# A nanobody against a PemK/MazF family toxin

The starting design is a nanobody that lays its framework face and CDR loops against a type II toxin-antitoxin system PemK/MazF family toxin from Burkholderiales. Nothing here is measured: structures and effects on binding all come from a model.

Target: MRGDLVTIATQGDLGKPRPALVIQSDLFHEHPTLTVLPVTGTLVSAPLLRVTVHATPENGLQKTSQIMIDKAITVKQEKVGPAFGRLDANGLIEIERALAVFLGIAK

Starting design: EVQLVESGGGLVQPGGSLRLSCAASDYTSILYNMGWYRQAPGKGREFVAAISRNGFAFYADSVKGRFTISRDNSKNTVYLQMNSLRAEDTAVYYCAANIERDRGKTYWGQGTQVTVSS

Predicted complex (target, then binder):
Amino acid sequence: MRGDLVTIATQGDLGKPRPALVIQSDLFHEHPTLTVLPVTGTLVSAPLLRVTVHATPENGLQKTSQIMIDKAITVKQEKVGPAFGRLDANGLIEIERALAVFLGIAK
Amino acid sequence: EVQLVESGGGLVQPGGSLRLSCAASDYTSILYNMGWYRQAPGKGREFVAAISRNGFAFYADSVKGRFTISRDNSKNTVYLQMNSLRAEDTAVYYCAANIERDRGKTYWGQGTQVTVSS
């Protein structure tokens, strides 16, 4: 579901599973792929490209993390684990605004 | 409504093995992705392993080579074979699943305790 935090398996490098935020509209939930933003525990100063999220019981993150606005990835549904948490409504709005700026659809 | 029931937890010595099971009570729902998370005291919920409907499995780095996830779709059951257990594996283990008709909703079991100590 859009706003869910999931664990994904990355392809191509036998990559470590990583947390990701679902940004794909729920209208496309039957689609064989899912578009997500990666979540990193490595904090950097990039205010338009990184949105900081503090750990809460509801989002299920283990530590303060950043959503990578500029690193959207599409993965096969089979490489997506069950959701472990969810952003609150305000957090999701912040992500949506950052995406709109990055994609050039809001100025 | 889907209910997930875990079993197989317990106390084991380091280097030992346990097999966890998680069975769904609703035979009318087709389970999609299934997985295991764990939570140690004072820590957040940590990903352990997941398996897709098609049998694709993936694991946290901390358990690769020691744990194996599998599923039996005819029984709506997911398993976690845990070998070479360590004290750091001590946690409550939670089963999680999605159903095909509502992939946006995650169902959780109530958890089963795994304790690894001498």

Numbering is sequential along each chain, not by an antibody scheme. The binder's F58, in CDR2, lies across the target's T7–A9 strand and its loop residues P17, K79 and V80. The binder's N33, Y37 and T106 hydrogen-bond to backbone along the target's Q77–A83 loop, while Y37 and W108 rest on target F84. This design begins as the current lead.

## CDR2 and the neighbouring loops

Step 1 tries Y32M+F58W, and predicted binding drops sharply. Y32, in CDR1, only grazed target Q77, whereas F58 was extensively packed. Tryptophan may be too bulky there, but the model cannot place this variant reliably, so that is a guess.

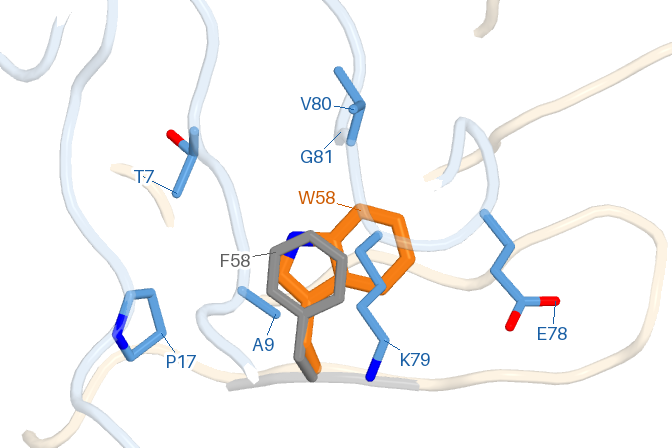
F58W, laid onto the earlier pose, near target T7, A9, P17 and K79, with the old side chain gray, the new one orange and the target blue. Each close-up shows one of several predicted models, with close polar atoms joined by dashes; some don't hold up in repeat predictions, and the text doesn't count them.

I'd call step 2, F56Y+R103K, a predicted loser. In CDR2, Y56 keeps the contact with target K79 but loses A9. In CDR3, K103 brushes only target E30, where arginine also reached H29, H31 and Q77. Thinner packing may outweigh a new hydrogen bond from binder N54 to target E78.

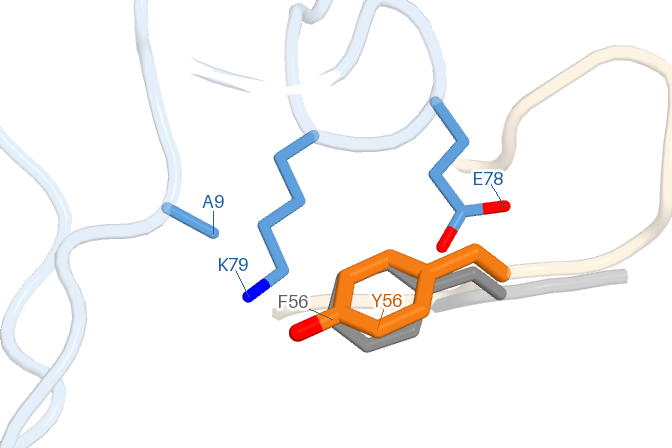
F56Y beside target A9, E78 and K79.

Assuming the binder acquires Y32L+G104Y in step 3, the complex is expected to be about as stable as before. L32 loses its light touch on target Q77, while Y104, in CDR3, settles against target M1 and D26. Binder N33 and N54 also gain contacts, yet the extra contact brings no clear benefit, and the lead stays.

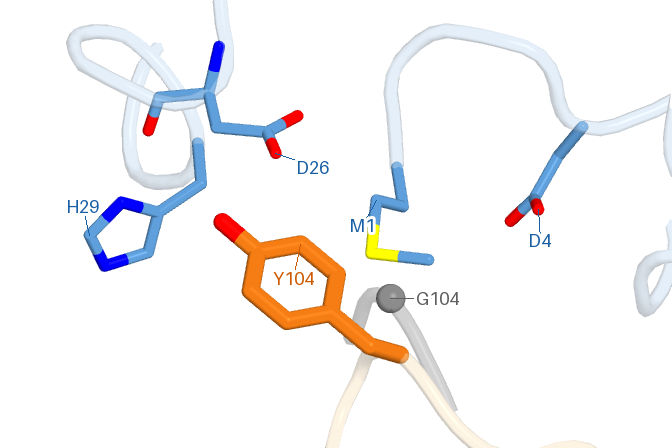
G104Y among target M1, D4, D26 and H29.

Step 4 tries F58L+G104P; binding falls steeply, per the model. No trustworthy pose emerges. Leucine lacks the flat ring that covered the target's strand, and proline restricts a flexible position in CDR3, so either could be responsible.

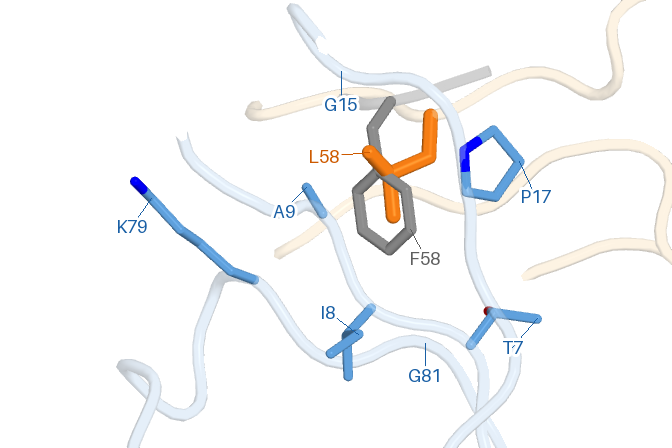
F58L near target T7, I8, A9, P17 and K79.

## The charged rim

I'd call step 5, E100R+K105R, a predicted winner. Neither CDR3 position had a lasting contact, and now R100 merely skims target E30. Swapping an acid for a base near that glutamate may improve the electrostatics, though the contacts explain little. Both mutations enter the current lead.

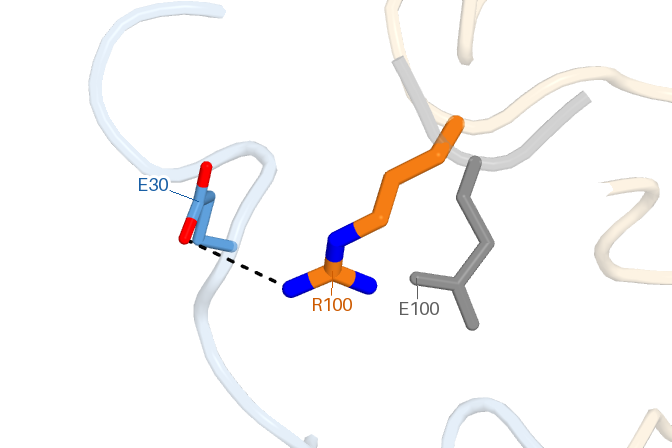
E100R near target E30.

With N54R+R100E in step 6, the modelled complex becomes less stable. In CDR2, N54 hydrogen-bonds to target E78 in the lead, but arginine hardly reaches it, despite the opposite charge. Restoring E100 also removes the touch on target E30. Either loss could matter.

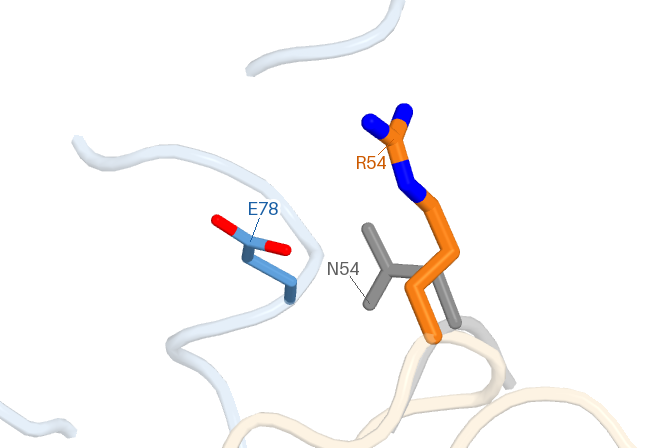
N54R beside target E78.

## Around the target's P82 and H29

Step 7 tries M34A+N98Y, and predicted binding rises. In CDR1, A34 stays at the fringe of target P82, as methionine did. In CDR3, N98 only brushed P82 in the lead, whereas Y98 packs against it and hydrogen-bonds to the backbone of target A83. Aromatic rings sit well on proline, making tyrosine the likelier contributor, though it is not tested alone. Binder Y32 loses its packing on target Q77, but the pair is carried forward.

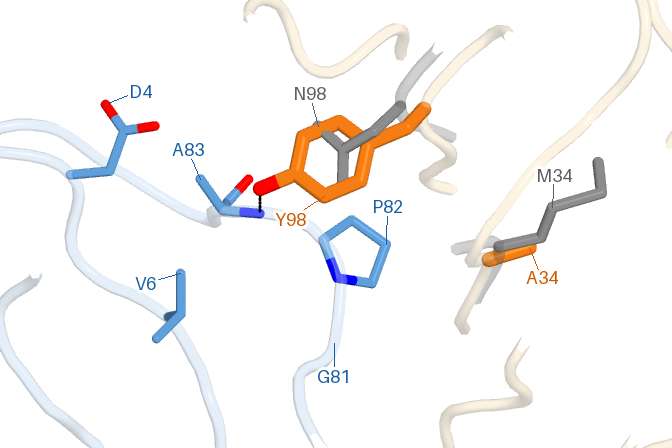
N98Y and M34A near target G81, P82 and A83.

I'd call step 8, A34L+G104V, a heavy loser in the model. L34 gains no more hold on target P82, and V104 leans on target H29 where glycine grazed M1. Binder Y98 loses its bond to target A83, suggesting that the added bulk shifts CDR3.

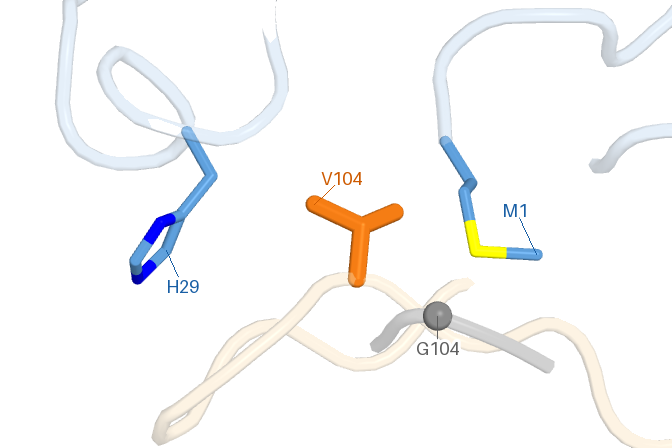
G104V near target M1 and H29.

## The binder's aromatic face

Assuming the binder acquires F58I+Y98W in step 9, the complex is predicted to be far less stable. The model finds no dependable placement. The pair replaces both the ring on the target's strand and the tyrosine holding target P82 and A83.

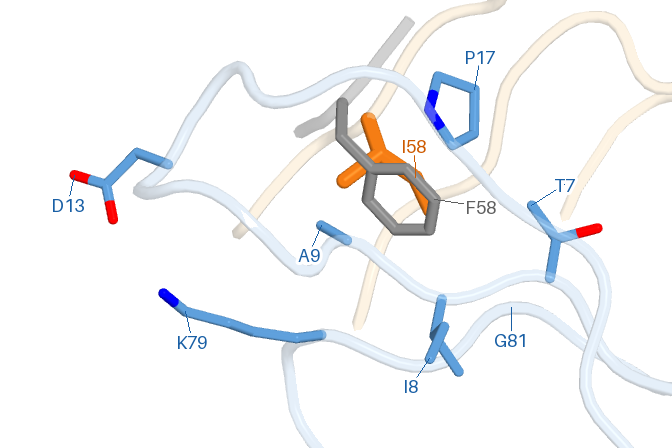
F58I near target T7, I8, A9, P17 and K79.

Step 10 tries F58I+Y98R; predicted binding again falls a long way. The pose is uncertain here too. The shared isoleucine is a natural suspect, since a branched side chain cannot mimic a flat ring, but both variants also give up Y98.

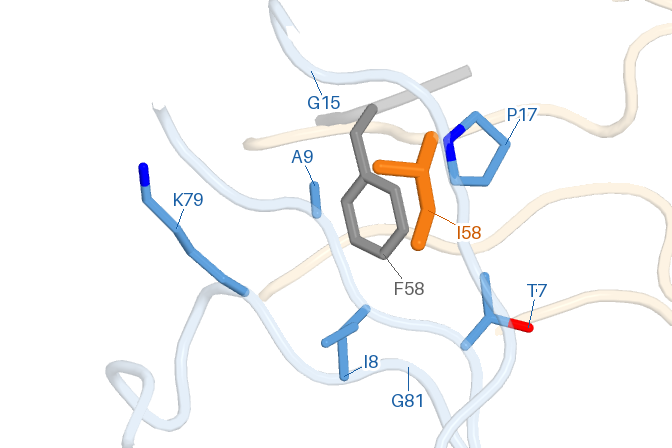
F58I beside target T7, A9, G15, P17 and G81.

I'd call step 11, G35T+F56Y, a loser by a wide predicted margin. In the lead, G35 of CDR1 sits at the edge of target P82, and F56 rests on target E78 and K79. The variant has no reliable pose. F56Y kept one in step 2, hinting that threonine crowds the space near P82.

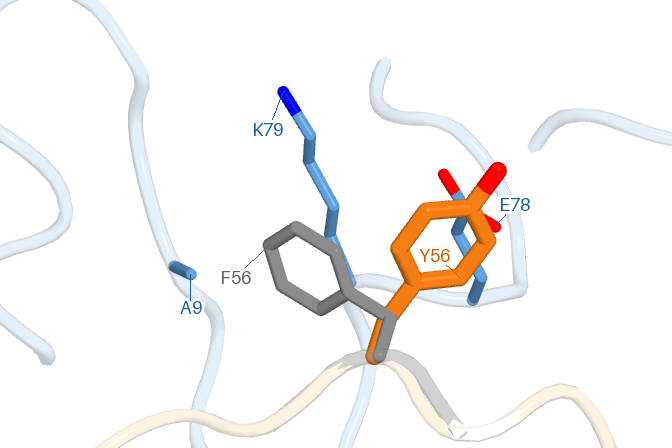
F56Y, laid onto the earlier pose, near target A9, E78 and K79.

With N54P+Y98F in step 12, expect a less stable complex. Proline cannot donate the hydrogen bond that N54 made to target E78. F98 loses both the bond to target A83 and the packing on P82, so the hydroxyl may hold the ring in place. New contacts from binder R45, G104 and T106 apparently do not compensate.

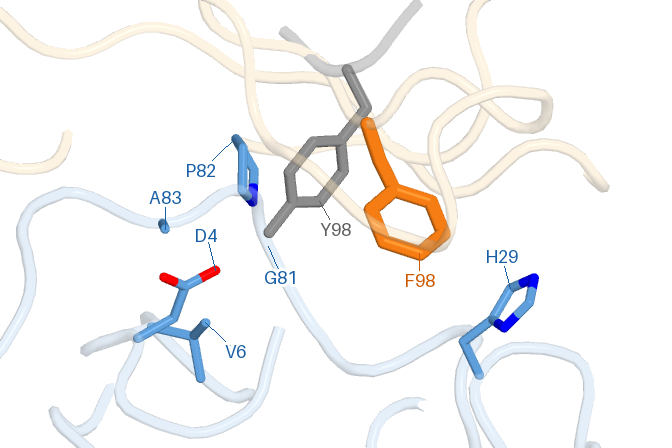
Y98F near target G81, P82 and A83.

Step 13 tries F58Y+G104A, and binding drops sharply, per the model. Y58 hydrogen-bonds to the backbone of target T7 and G81 but stops packing on K79 and V80. A104 makes only glancing contact with target M1 and D4. The new bonds may not repay the cost of burying a hydroxyl and shifting the ring.

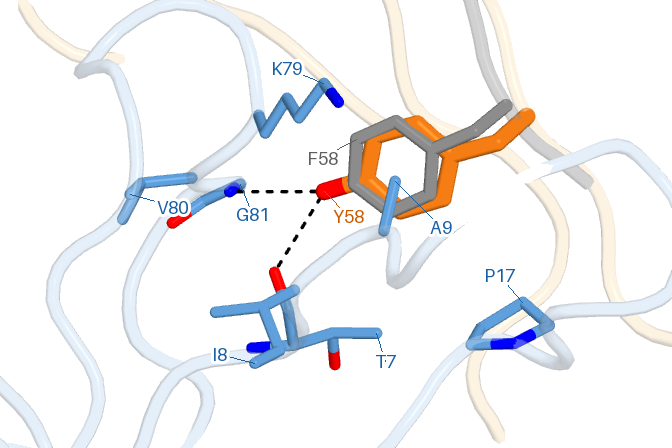
F58Y among target T7, A9, P17, K79, V80 and G81.

I'd call step 14, F56L+F58Y, a major predicted loser. L56 keeps target E78 but lets go of K79. Y58 bonds to the backbone of target T7, K79 and G81, yet no longer packs on T7 or V80. Binder T106 and W108 gain contacts, while Y98 loses its bond to target A83. More hydrogen bonds need not mean a better fit.

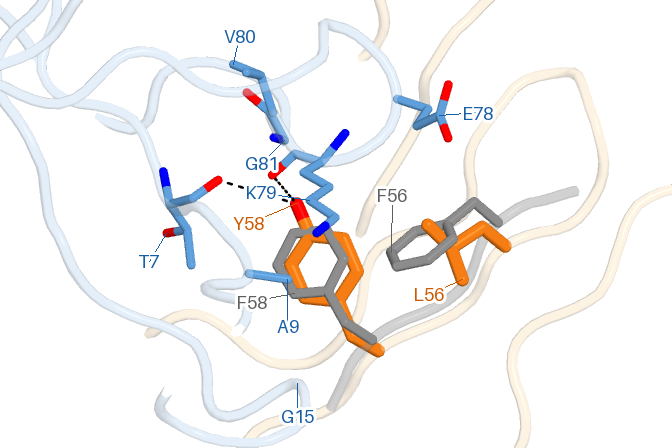
F58Y and F56L near target T7, A9, E78, K79 and G81.

## CDR1 and CDR3 along the Q77–A83 loop

Assuming the binder acquires N33K+T106P in step 15, the complex is predicted to be more stable. In CDR1, K33 keeps asparagine's bonds to the backbone of target Q77 and V80, adds one to the Q77 side chain, and lays its long chain along V80, G81 and P82. In CDR3, P106 gives up threonine's bond to target A83 but packs on both P82 and A83. Both plausibly improve the nonpolar fit, and both join the current lead.

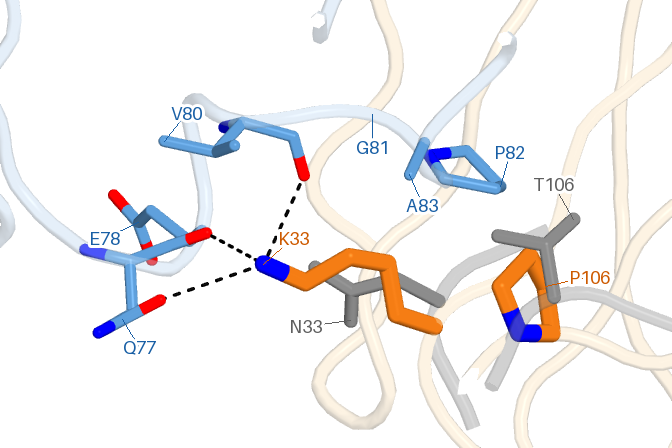
N33K and T106P along target Q77, V80, G81, P82 and A83.

Step 16 tries K33N+D102N; predicted binding drops. N33 retains the backbone bonds but loses lysine's packing and its bond to the target's Q77 side chain. In CDR3, N102 loses a faint contact with target H29, which binder R103 now packs against. This supports a role for K33, although D102N may contribute.

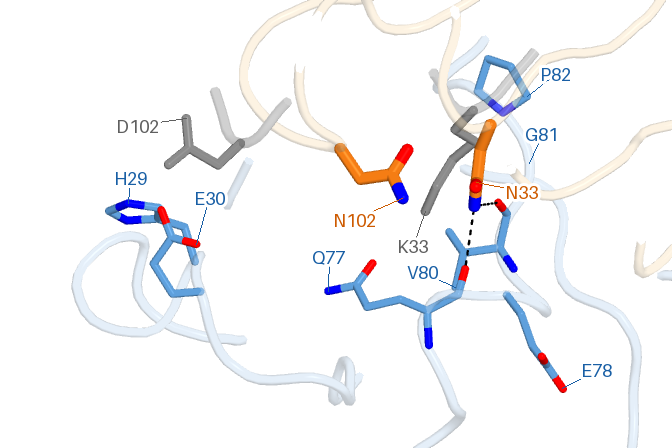
K33N and D102N near target H29, Q77, V80 and P82.

## The whole interface

The best design comes from step 15 and carries N33K+M34A+N98Y+E100R+K105R+T106P. It is predicted to bind far better than the start, with a confidently modelled interface.

Final design: EVQLVESGGGLVQPGGSLRLSCAASDYTSILYKAGWYRQAPGKGREFVAAISRNGFAFYADSVKGRFTISRDNSKNTVYLQMNSLRAEDTAVYYCAAYIRRDRGRPYWGQGTQVTVSS

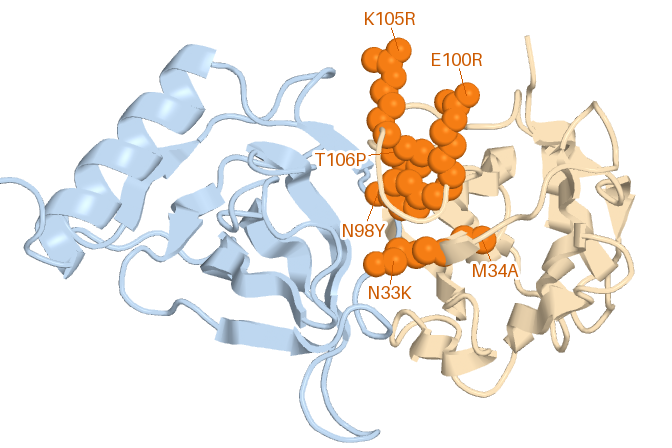
The final complex, with the target pale blue, the binder pale orange and side chains that differ from the start as orange spheres.

The predictions favor a binder that covers the target's T7–A9 strand and wraps its Q77–A83 loop. On the strand, they favor phenylalanine at binder position 58: every variant replacing it fares far worse, though always alongside a second mutation. The framework's F47 supports it on target T7 and P17, while Y37 and W108 cover target F84.

Along the loop, they favor side chains that combine packing with backbone hydrogen bonds, namely lysine at binder position 33 and tyrosine at 98, with proline at 106 adding nonpolar contact. Binder F56 and N54 are worth keeping beside target E78 and K79, and arginines at 100 and 105 are favored as a pair, for less clear reasons.

The predictions caution against extra bulk at binder positions 34 and 35, an acid at 100, and trading the close packing of F58 for hydrogen bonds.